User: The target is a bacterial PIN domain protein: MKLLLDTHAFMWLDSSSAKLSPTAKQAIGDPANEVWFSTASIWEIQIKLAIGKLQLQEPLAQIIAKQKSNQLSELAIRSEHVIGLAGLPLVHRDPFDRMLIAPAVVEGYTLVTADATFSQYPVKLLW

The starting minibinder is: MSLEERIRELVEKRRRVLAASSSEEAERRASEISIEIVVAIYLLFYRGTGGVIPRDLALEMAMEFLESEGYEYSEEEVEELARKYQ

The two are predicted to dock like this:
């Protein structure tokens, strides 16, 4: 499977948090699966750091480098993803969530997320 | 001064405002600085994608983010800030 982590799942994986479900941990650890995170999640983290809504124990650049060394791939935002936004229902007000859904729909990722509201979109979910 | 340097200055300014006081005035000033930070970061993202995210879409996303986080802003404020960072 191609797994795309949402922002919370990415952060919980990095911090080895118990909030990451056993099912998600098992899927992420399975070598048959590709594990991806989006540049959109990195933007969300940067903004929240800048406005004081998030704190990190280490610099974000180090977290990214560590996850890439652990075989996680970064999904860049492409024109197809931006075009795909126009076709999505306005269920979420959070623009970053929509930037995750578009590539999942277009490129067939399974979203790794604890947020049940994603079930309103035509995407596979894992938690 | 680069947009990145300006963002760092705004972050530090916001920190100093909040460190100096917990008043409603300080919170309002910090909120105004946060709005400018958000607009600047979305413009930095627009530039960093080489135009994959159109500028107008980046600003719409910034406004959606501000609204979802409960900030009080006007579209005119966002457009004025965006012109500042052309």
């Amino acid at each position: 499977m191609k797994l795309l982590l949402d922002t919370h799942a990415f952060m919980w994986l990095d911090s080895s948090s118990a909030k990451l479900s056993p099912t998600a941990k098992q899927a992420i650890g399975d070598p048959a699966n590709e594990v991806w995170f989006s540049t959109a999640s990195i933007w969300e983290i940067q903004i929240k750091l800048a406005i004081g809504k998030l704190q990190l124990q280490e610099p974000l650049a180090q977290i990214i480098a560590k996850q890439k060394s652990n075989q996680l791939s970064e999904l860049a935002i492409r024109s197809e993803h931006v075009i795909g936004l126009a076709g999505l229902p306005l269920v979420h007000r959070d623009p970053f969530d929509r930037m995750l859904i578009a590539p999942a729909v277009v490129e067939g990722y399974t979203l790794v997320t604890a947020d049940a509201t994603f079930s309103q979109y035509p995407v596979k979910l894992l938690w | 001064m680069s947009l990145e340097e300006r963002i760092r200055e705004l972050v530090e300014k916001r920190r100093r405002v909040l460190a100096a006081s917990s008043s409603e005035e300080a919170e309002r000033r910090a909120s105004e600085i946060s709005i400018e930070i958000v607009v600047a970061i979305y413009l930095l993202f627009y530039r960093g994608t080489g135009g994959v995210i159109p500028r107008d879409l980046a600003l719409e996303m910034a406004m959606e983010f501000l609204e979802s986080e409960g900030y009080e802003y006007s579209e005119e404020e966002v457009e004025e800030l965006a012109r500042k960072y052309q």

Reply: All structures and binding outcomes here are computed predictions, not measurements.

User: Binder Tyr71, in a loop, rests against target Ile51 and Lys53. Does Y71F show enhanced predicted affinity over the starting design, our reference?

Reply: No, comparable, so the reference stays. Phe71 touches the same residues, which suggests the hydroxyl adds little.

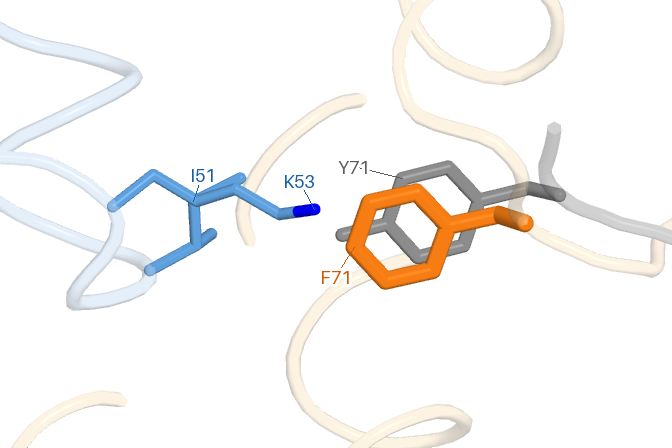
Y71F beside target Ile51 and Lys53, with the old side chain gray, the new one orange and target residues blue. In every panel, a dashed line is a polar contact in that particular model; the text counts only contacts that most of the models share.

User: Met61, on binder helix 3, contacts target Pro95 and Met99. Does M61F weaken or strengthen the association?

Reply: It is predicted to do neither, and is not kept. The ring retains those contacts and reaches target Leu85, so this hydrophobic patch seems to accept extra bulk without rewarding it.

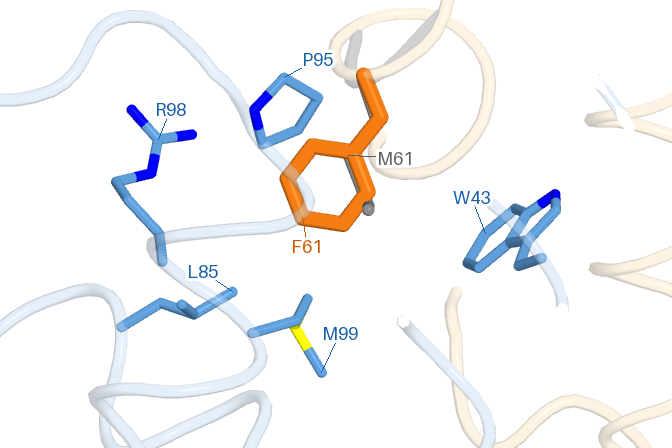
M61F with target Trp43, Leu85, Pro95, Arg98 and Met99.

User: Binder Ile41 in helix 2 touches target Ile47, and binder loop residue Ile53 touches target Ile77. Predict the consequence of I41V+I53Y for target engagement.

Reply: Probably weaker engagement, so both are dropped. Val41 adds target Trp43, while Tyr53 leaves target Ile77 for Val82 and Met99. The bulky ring may fit the loop poorly, but either edit could be responsible.

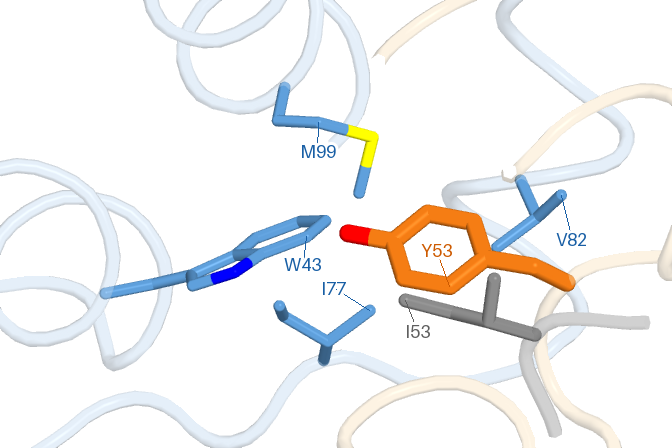
I53Y with target Trp43, Ile77, Val82 and Met99.

User: Binder Val11 in helix 1 touches target Ala50; binder Glu4 in helix 1 and Ser68 in helix 3 have no stable contact. Does E4A+V11S+S68N enhance predicted affinity?

Reply: Yes, and this variant becomes the reference. Ala4 meets target Gln46, binder Ser11 and Arg15 hydrogen-bond to the backbone of target Ile51, and Asn68 bonds to that of target Arg93. Smaller side chains may let helix 1 settle closer, though no edit can take the credit alone.

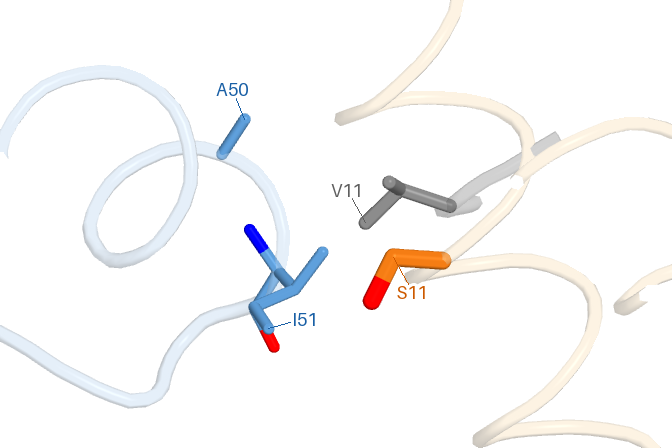
V11S near target Ala50 and Ile51, with the old binder laid onto the new pose.

User: Binder Ser11 now bonds to target Ile51, and binder Thr49 in helix 2 leans on target Trp43. Does S11M+T49L weaken or strengthen the association?

Reply: It weakens it greatly in the prediction and is discarded. Met11 touches target Ala50 but lacks serine's hydrogen bond, and Leu49 only grazes target Trp43 and Ile77. Binder Ala4, Ile7 and Arg8 lose their contacts, perhaps because added bulk displaces helix 1.

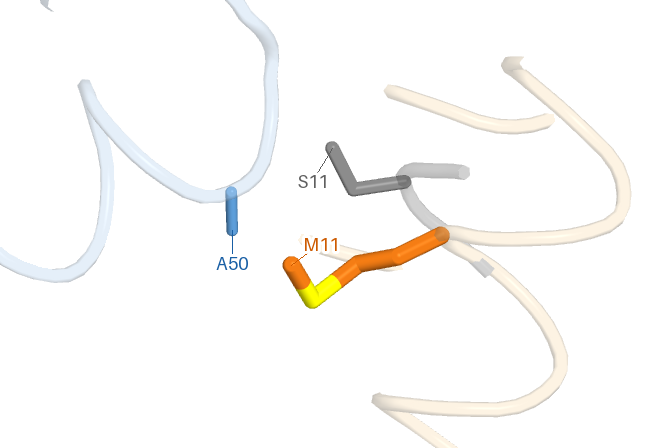
S11M near target Ala50, with the old binder laid onto the new pose.

User: On binder helix 3, Glu64 touches target Pro95 and forms a salt bridge with target Arg98, while Glu69 brushes target Lys48, Ile51 and Lys53. What would E64M+E69Q do to engagement?

Reply: Weaker engagement is expected, so the glutamates stay. Met64 lies against target Arg93 and Pro95, and Gln69 against target Lys53. The salt bridge disappears and helix 1 contacts rearrange. Removing negative charge beside these basic residues is a plausible cost.

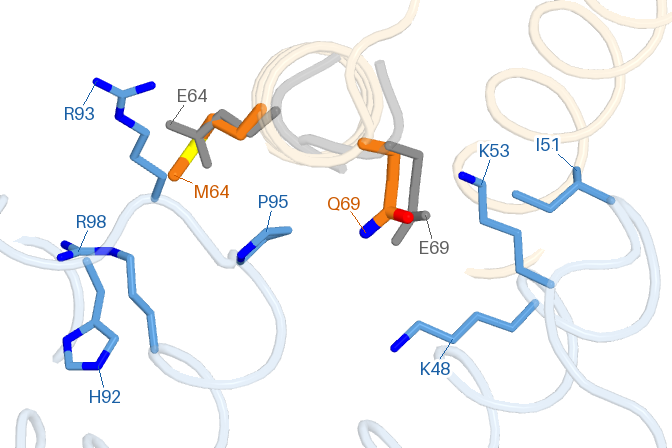
E64M+E69Q with target Lys48, Ile51, Lys53, His92, Arg93, Pro95 and Arg98.

User: Leu44, on binder helix 2, contacts target Ile47. Does L44I show enhanced predicted affinity over the reference?

Reply: Yes, enhanced, and it is carried forward. Ile44 touches both target Ile47 and Trp43. Binder Phe65 also gains target Pro95, and binder Glu69 gains target Ile51. With size unchanged, branching nearer the backbone probably fits this hydrophobic surface better.

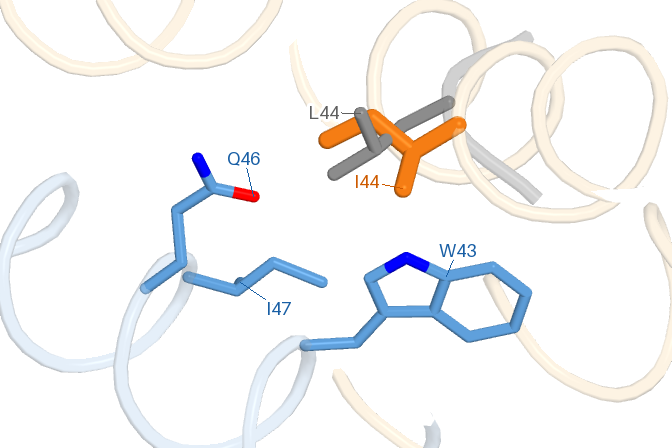
L44I with target Trp43, Gln46 and Ile47.

User: Binder Met61 sits on target Pro95 and Met99, and binder Tyr71 now just skims target Ile51. Does M61V+Y71K weaken or strengthen the association?

Reply: It is predicted to weaken it greatly, so the reference stands. The binder cannot be placed reliably, leaving no new contacts to interpret. Valine may be too short for the patch methionine reaches, but that is conjecture.

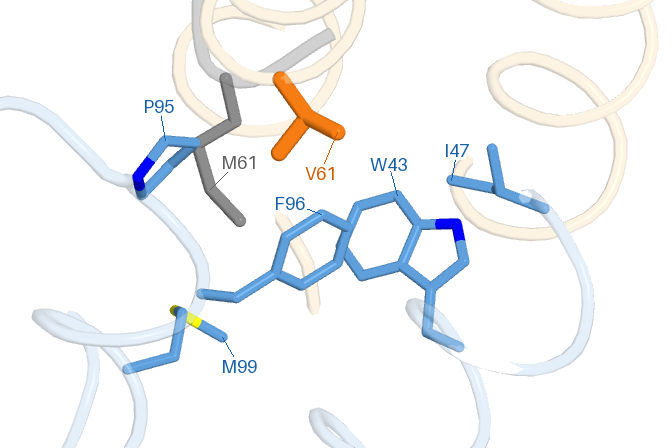
M61V with target Trp43, Ile47, Pro95, Phe96 and Met99.

User: On binder helix 2, Val38 has no lasting contact, while Phe45 nestles against target Trp43, Ile47 and Phe96. Predict engagement for V38I+F45L+M61L, which also replaces that methionine.

Reply: Probably much weaker engagement, and nothing is kept. Ile38 still makes no steady contact, Leu45 loses target Ile47, and Leu61 loses target Met99. The leucines seem to cover the hydrophobic center less fully, though their effects cannot be separated.

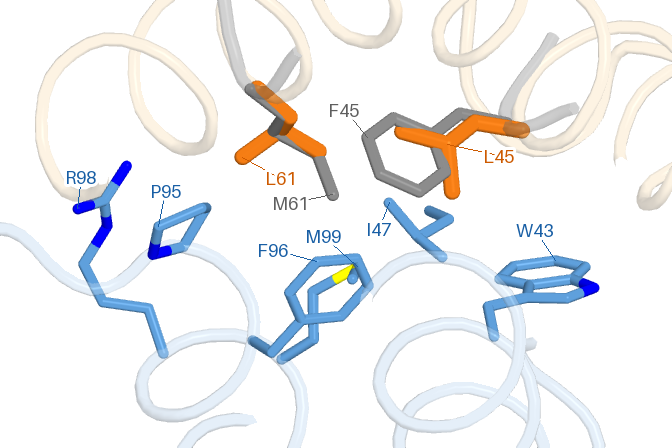
F45L+M61L with target Trp43, Ile47, Pro95, Phe96, Arg98 and Met99.

User: On binder helix 3, Phe65 contacts target Ile47, Lys48, Ile51, Pro95 and Phe96. Binder Glu67 grazes target Arg93, whose backbone bonds to binder Asn68. Does F65V+E67K+N68F enhance predicted affinity?

Reply: No, it is greatly diminished, and the reference holds. Val65 retains only target Pro95 and Phe96, Lys67 has no stable partner, and Phe68 trades the hydrogen bond for contact with target Arg93, Asp94 and Pro95. The binder shifts, possibly because it loses the aromatic anchor at 65.

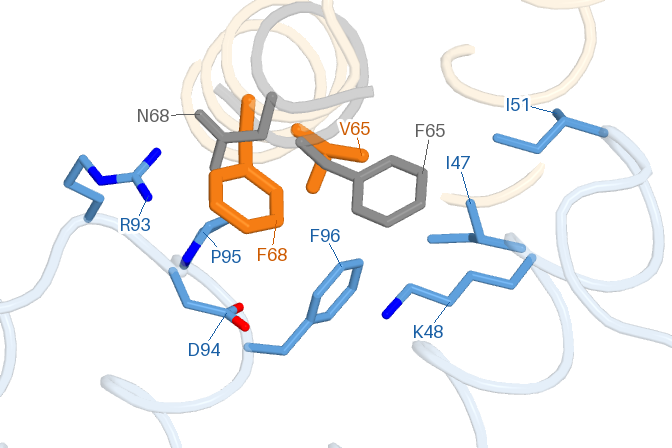
F65V+N68F with target Ile47, Lys48, Ile51, Arg93, Asp94, Pro95 and Phe96.

User: Binder Ala4 touches target Gln46, and binder Met61 touches target Pro95 and Met99. Does A4E+M61F weaken or strengthen the association?

Reply: It sharply weakens the modelled association and is dropped. Phe61 keeps methionine's partners, but Glu4 loses its contact, and binder Ile7 and Arg8 leave target Ala50. M61F alone is neutral in the starting design, so the larger, charged Glu4 is the likelier cause, although the background differs.

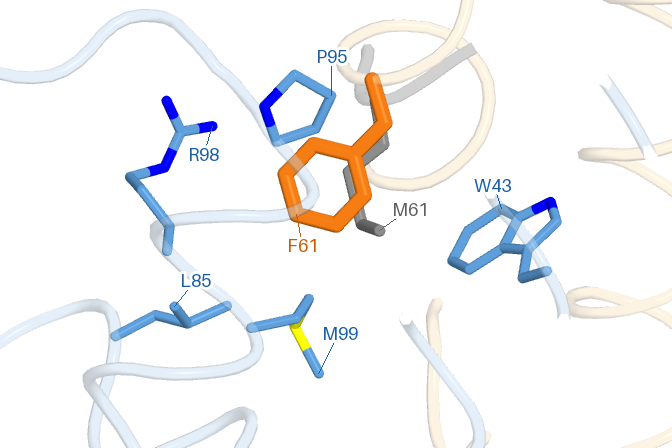
M61F with target Trp43, Leu85, Pro95, Arg98 and Met99.

User: Binder Glu64 pairs with target Arg98, and Leu66 on the same binder helix brushes target Ile51. Predict the consequence of E64Q+L66S.

Reply: Probably far weaker engagement, so neither is adopted. Gln64 touches target Pro95 and Phe96 without the salt bridge, and Ser66 has no steady contact. Binder Glu60 picks up target Arg98, but binder Ile44 loses target Trp43 and Ile47. Losing either the charge or leucine's support of the fold might unsettle the interface.

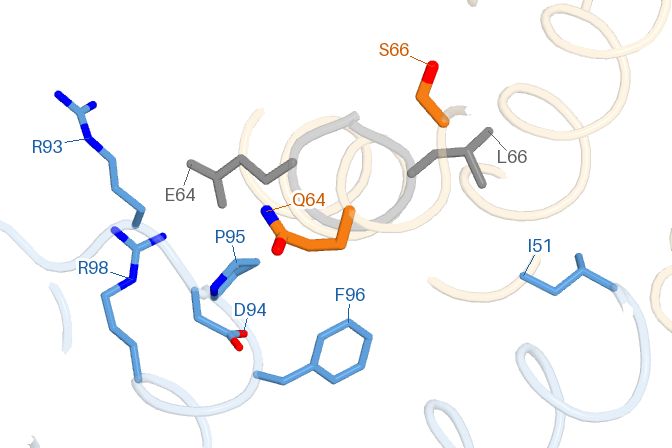
E64Q+L66S with target Ile51, Arg93, Asp94, Pro95, Phe96 and Arg98.

User: Beyond binder Glu64's salt bridge, binder Glu69 contacts target Ile51 and Lys53, and binder Tyr71 skims that isoleucine. Does E64Y+E69D+Y71V enhance predicted affinity?

Reply: No, it is much diminished, and the variant is set aside. Tyr64 lies on target Asp94, Pro95 and Phe96, Asp69 hardly reaches target Lys53, and Val71 loses contact. Binder Glu60 again takes over target Arg98, so the placement and reach of the acidic groups may matter.

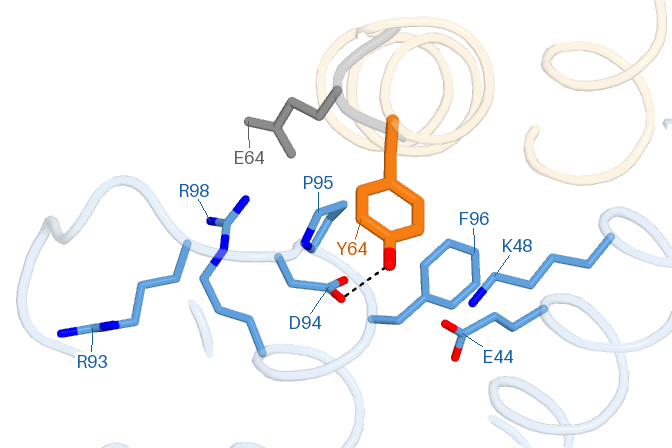
E64Y with target Glu44, Lys48, Arg93, Asp94, Pro95, Phe96 and Arg98.

User: Binder Arg8 in helix 1 rests on target Ala50. Binder Pro54 in the loop and Leu57 in helix 3 graze target Val82, the latter also target Leu85. Does R8L+P54A+L57Q weaken or strengthen the association?

Reply: A large weakening is predicted, so the reference remains. Leu8 and Ala54 lack stable contacts, and Gln57 only brushes target Val82. The binder moves, with its Ala4 and Ile7 losing contact. Poorer seating of helix 1 or a looser loop could explain it.

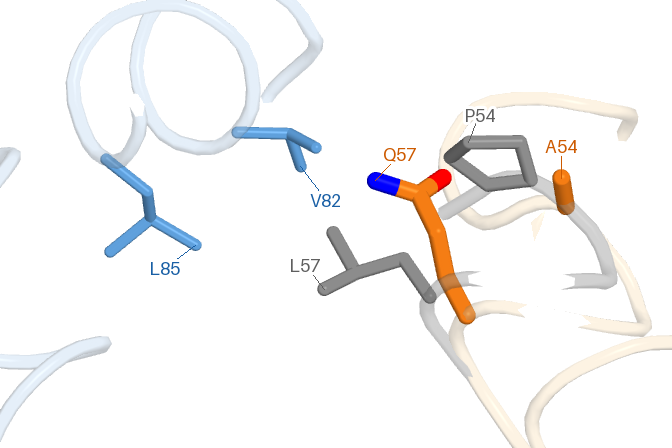
P54A+L57Q with target Val82 and Leu85.

User: Binder Phe45 meets target Trp43, Ile47 and Phe96, binder Leu66 skims target Ile51, and binder Glu69 touches target Ile51 and Lys53. What would F45Y+L66I+E69G do to engagement?

Reply: Much weaker engagement is expected, and the edits are rejected. No trustworthy placement emerges, so contacts cannot explain it. A hydroxyl buried among hydrophobic residues could be costly, as could glycine in a helix.

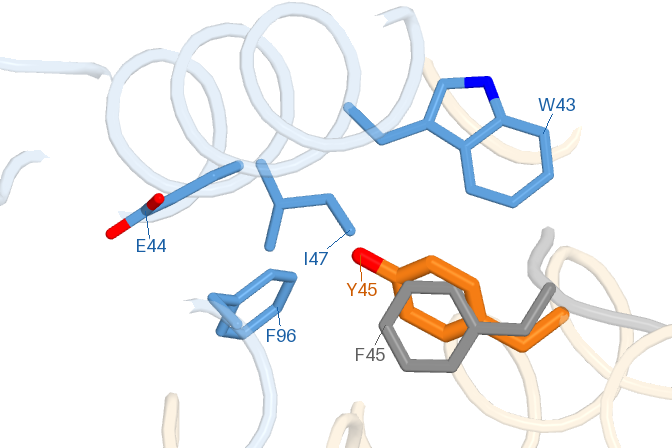
F45Y with target Trp43, Glu44, Ile47 and Phe96.

User: Binder Thr49 touches target Trp43 and Ile77, while Val78 on binder helix 4 has no regular contact. Does T49S+V78A enhance predicted affinity?

Reply: Yes, enhanced, making this the reference. Ser49 keeps target Trp43, and Ala78 remains out of contact. Binder Val52 gains target Ile77, and binder Glu69 forms a salt bridge with target Lys53, although binder Ser11 loses its hydrogen bond. The smaller serine may let the loop settle, but an indirect effect of Ala78 is also possible.

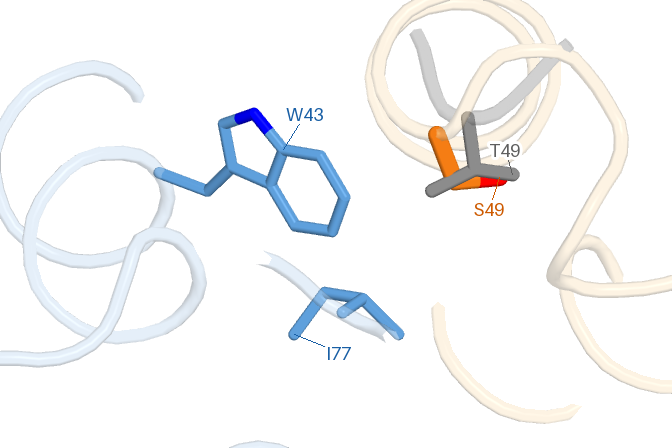
T49S with target Trp43 and Ile77.

User: Ile7, on binder helix 1, contacts target Ala50. Does I7L weaken or strengthen the association?

Reply: Neither, according to the prediction, so Ile7 stays. Leu7 adds target Ile47 and Ile51, while binder Glu69 loses its packing against target Lys53. The gains and losses may offset each other.

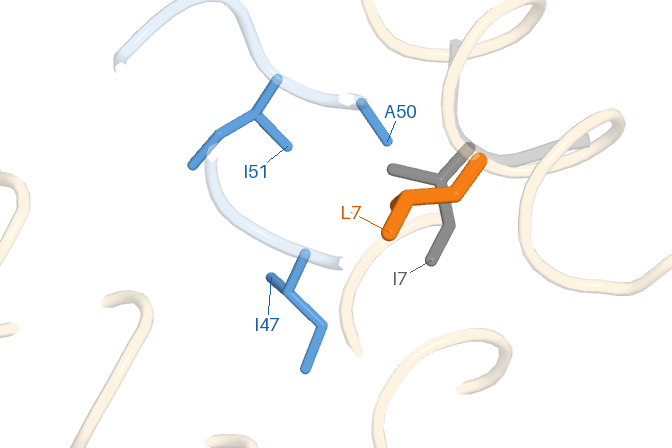
I7L with target Ile47, Ala50 and Ile51.

User: Which design is best overall?

Reply: The one carrying E4A+V11S+L44I+T49S+S68N+V78A. It is predicted to bind far better than the start, with a confidently modelled interface.

Its sequence is: MSLAERIRELSEKRRRVLAASSSEEAERRASEISIEIVVAIYLIFYRGSGGVIPRDLALEMAMEFLENEGYEYSEEEAEELARKYQ

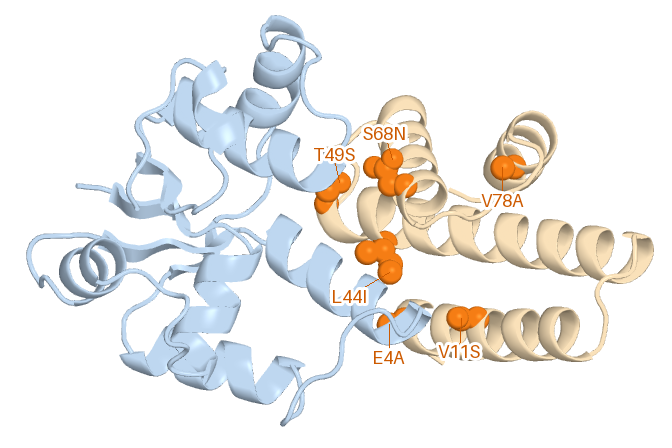
The final complex, with the target pale blue, the binder pale orange and side chains that differ from the start as orange spheres.

User: What does this target want from a binder?

Reply: The predictions favor close hydrophobic cover of target Trp43, Ile47, Ile51 and Phe96, supplied by binder isoleucines at 41 and 44 and phenylalanines at 45 and 65. Binder position 61 seems to need a long hydrophobic side chain for target Pro95 and Met99, while binder Val52 and Ile53 cover target Ile77. At the edges, they favor binder glutamates at 64 and 69 facing target Arg98 and Lys53, small residues at binder positions 4, 11 and 49, and asparagine at 68.

They disfavor shrinking the binder's central rings, adding a hydroxyl at 45, removing those acidic charges, or adding bulk at 4, 11, 49 or 53. Only the gain from Ile44 is isolated by a single edit; the other preferences are inferred from contacts and combined edits.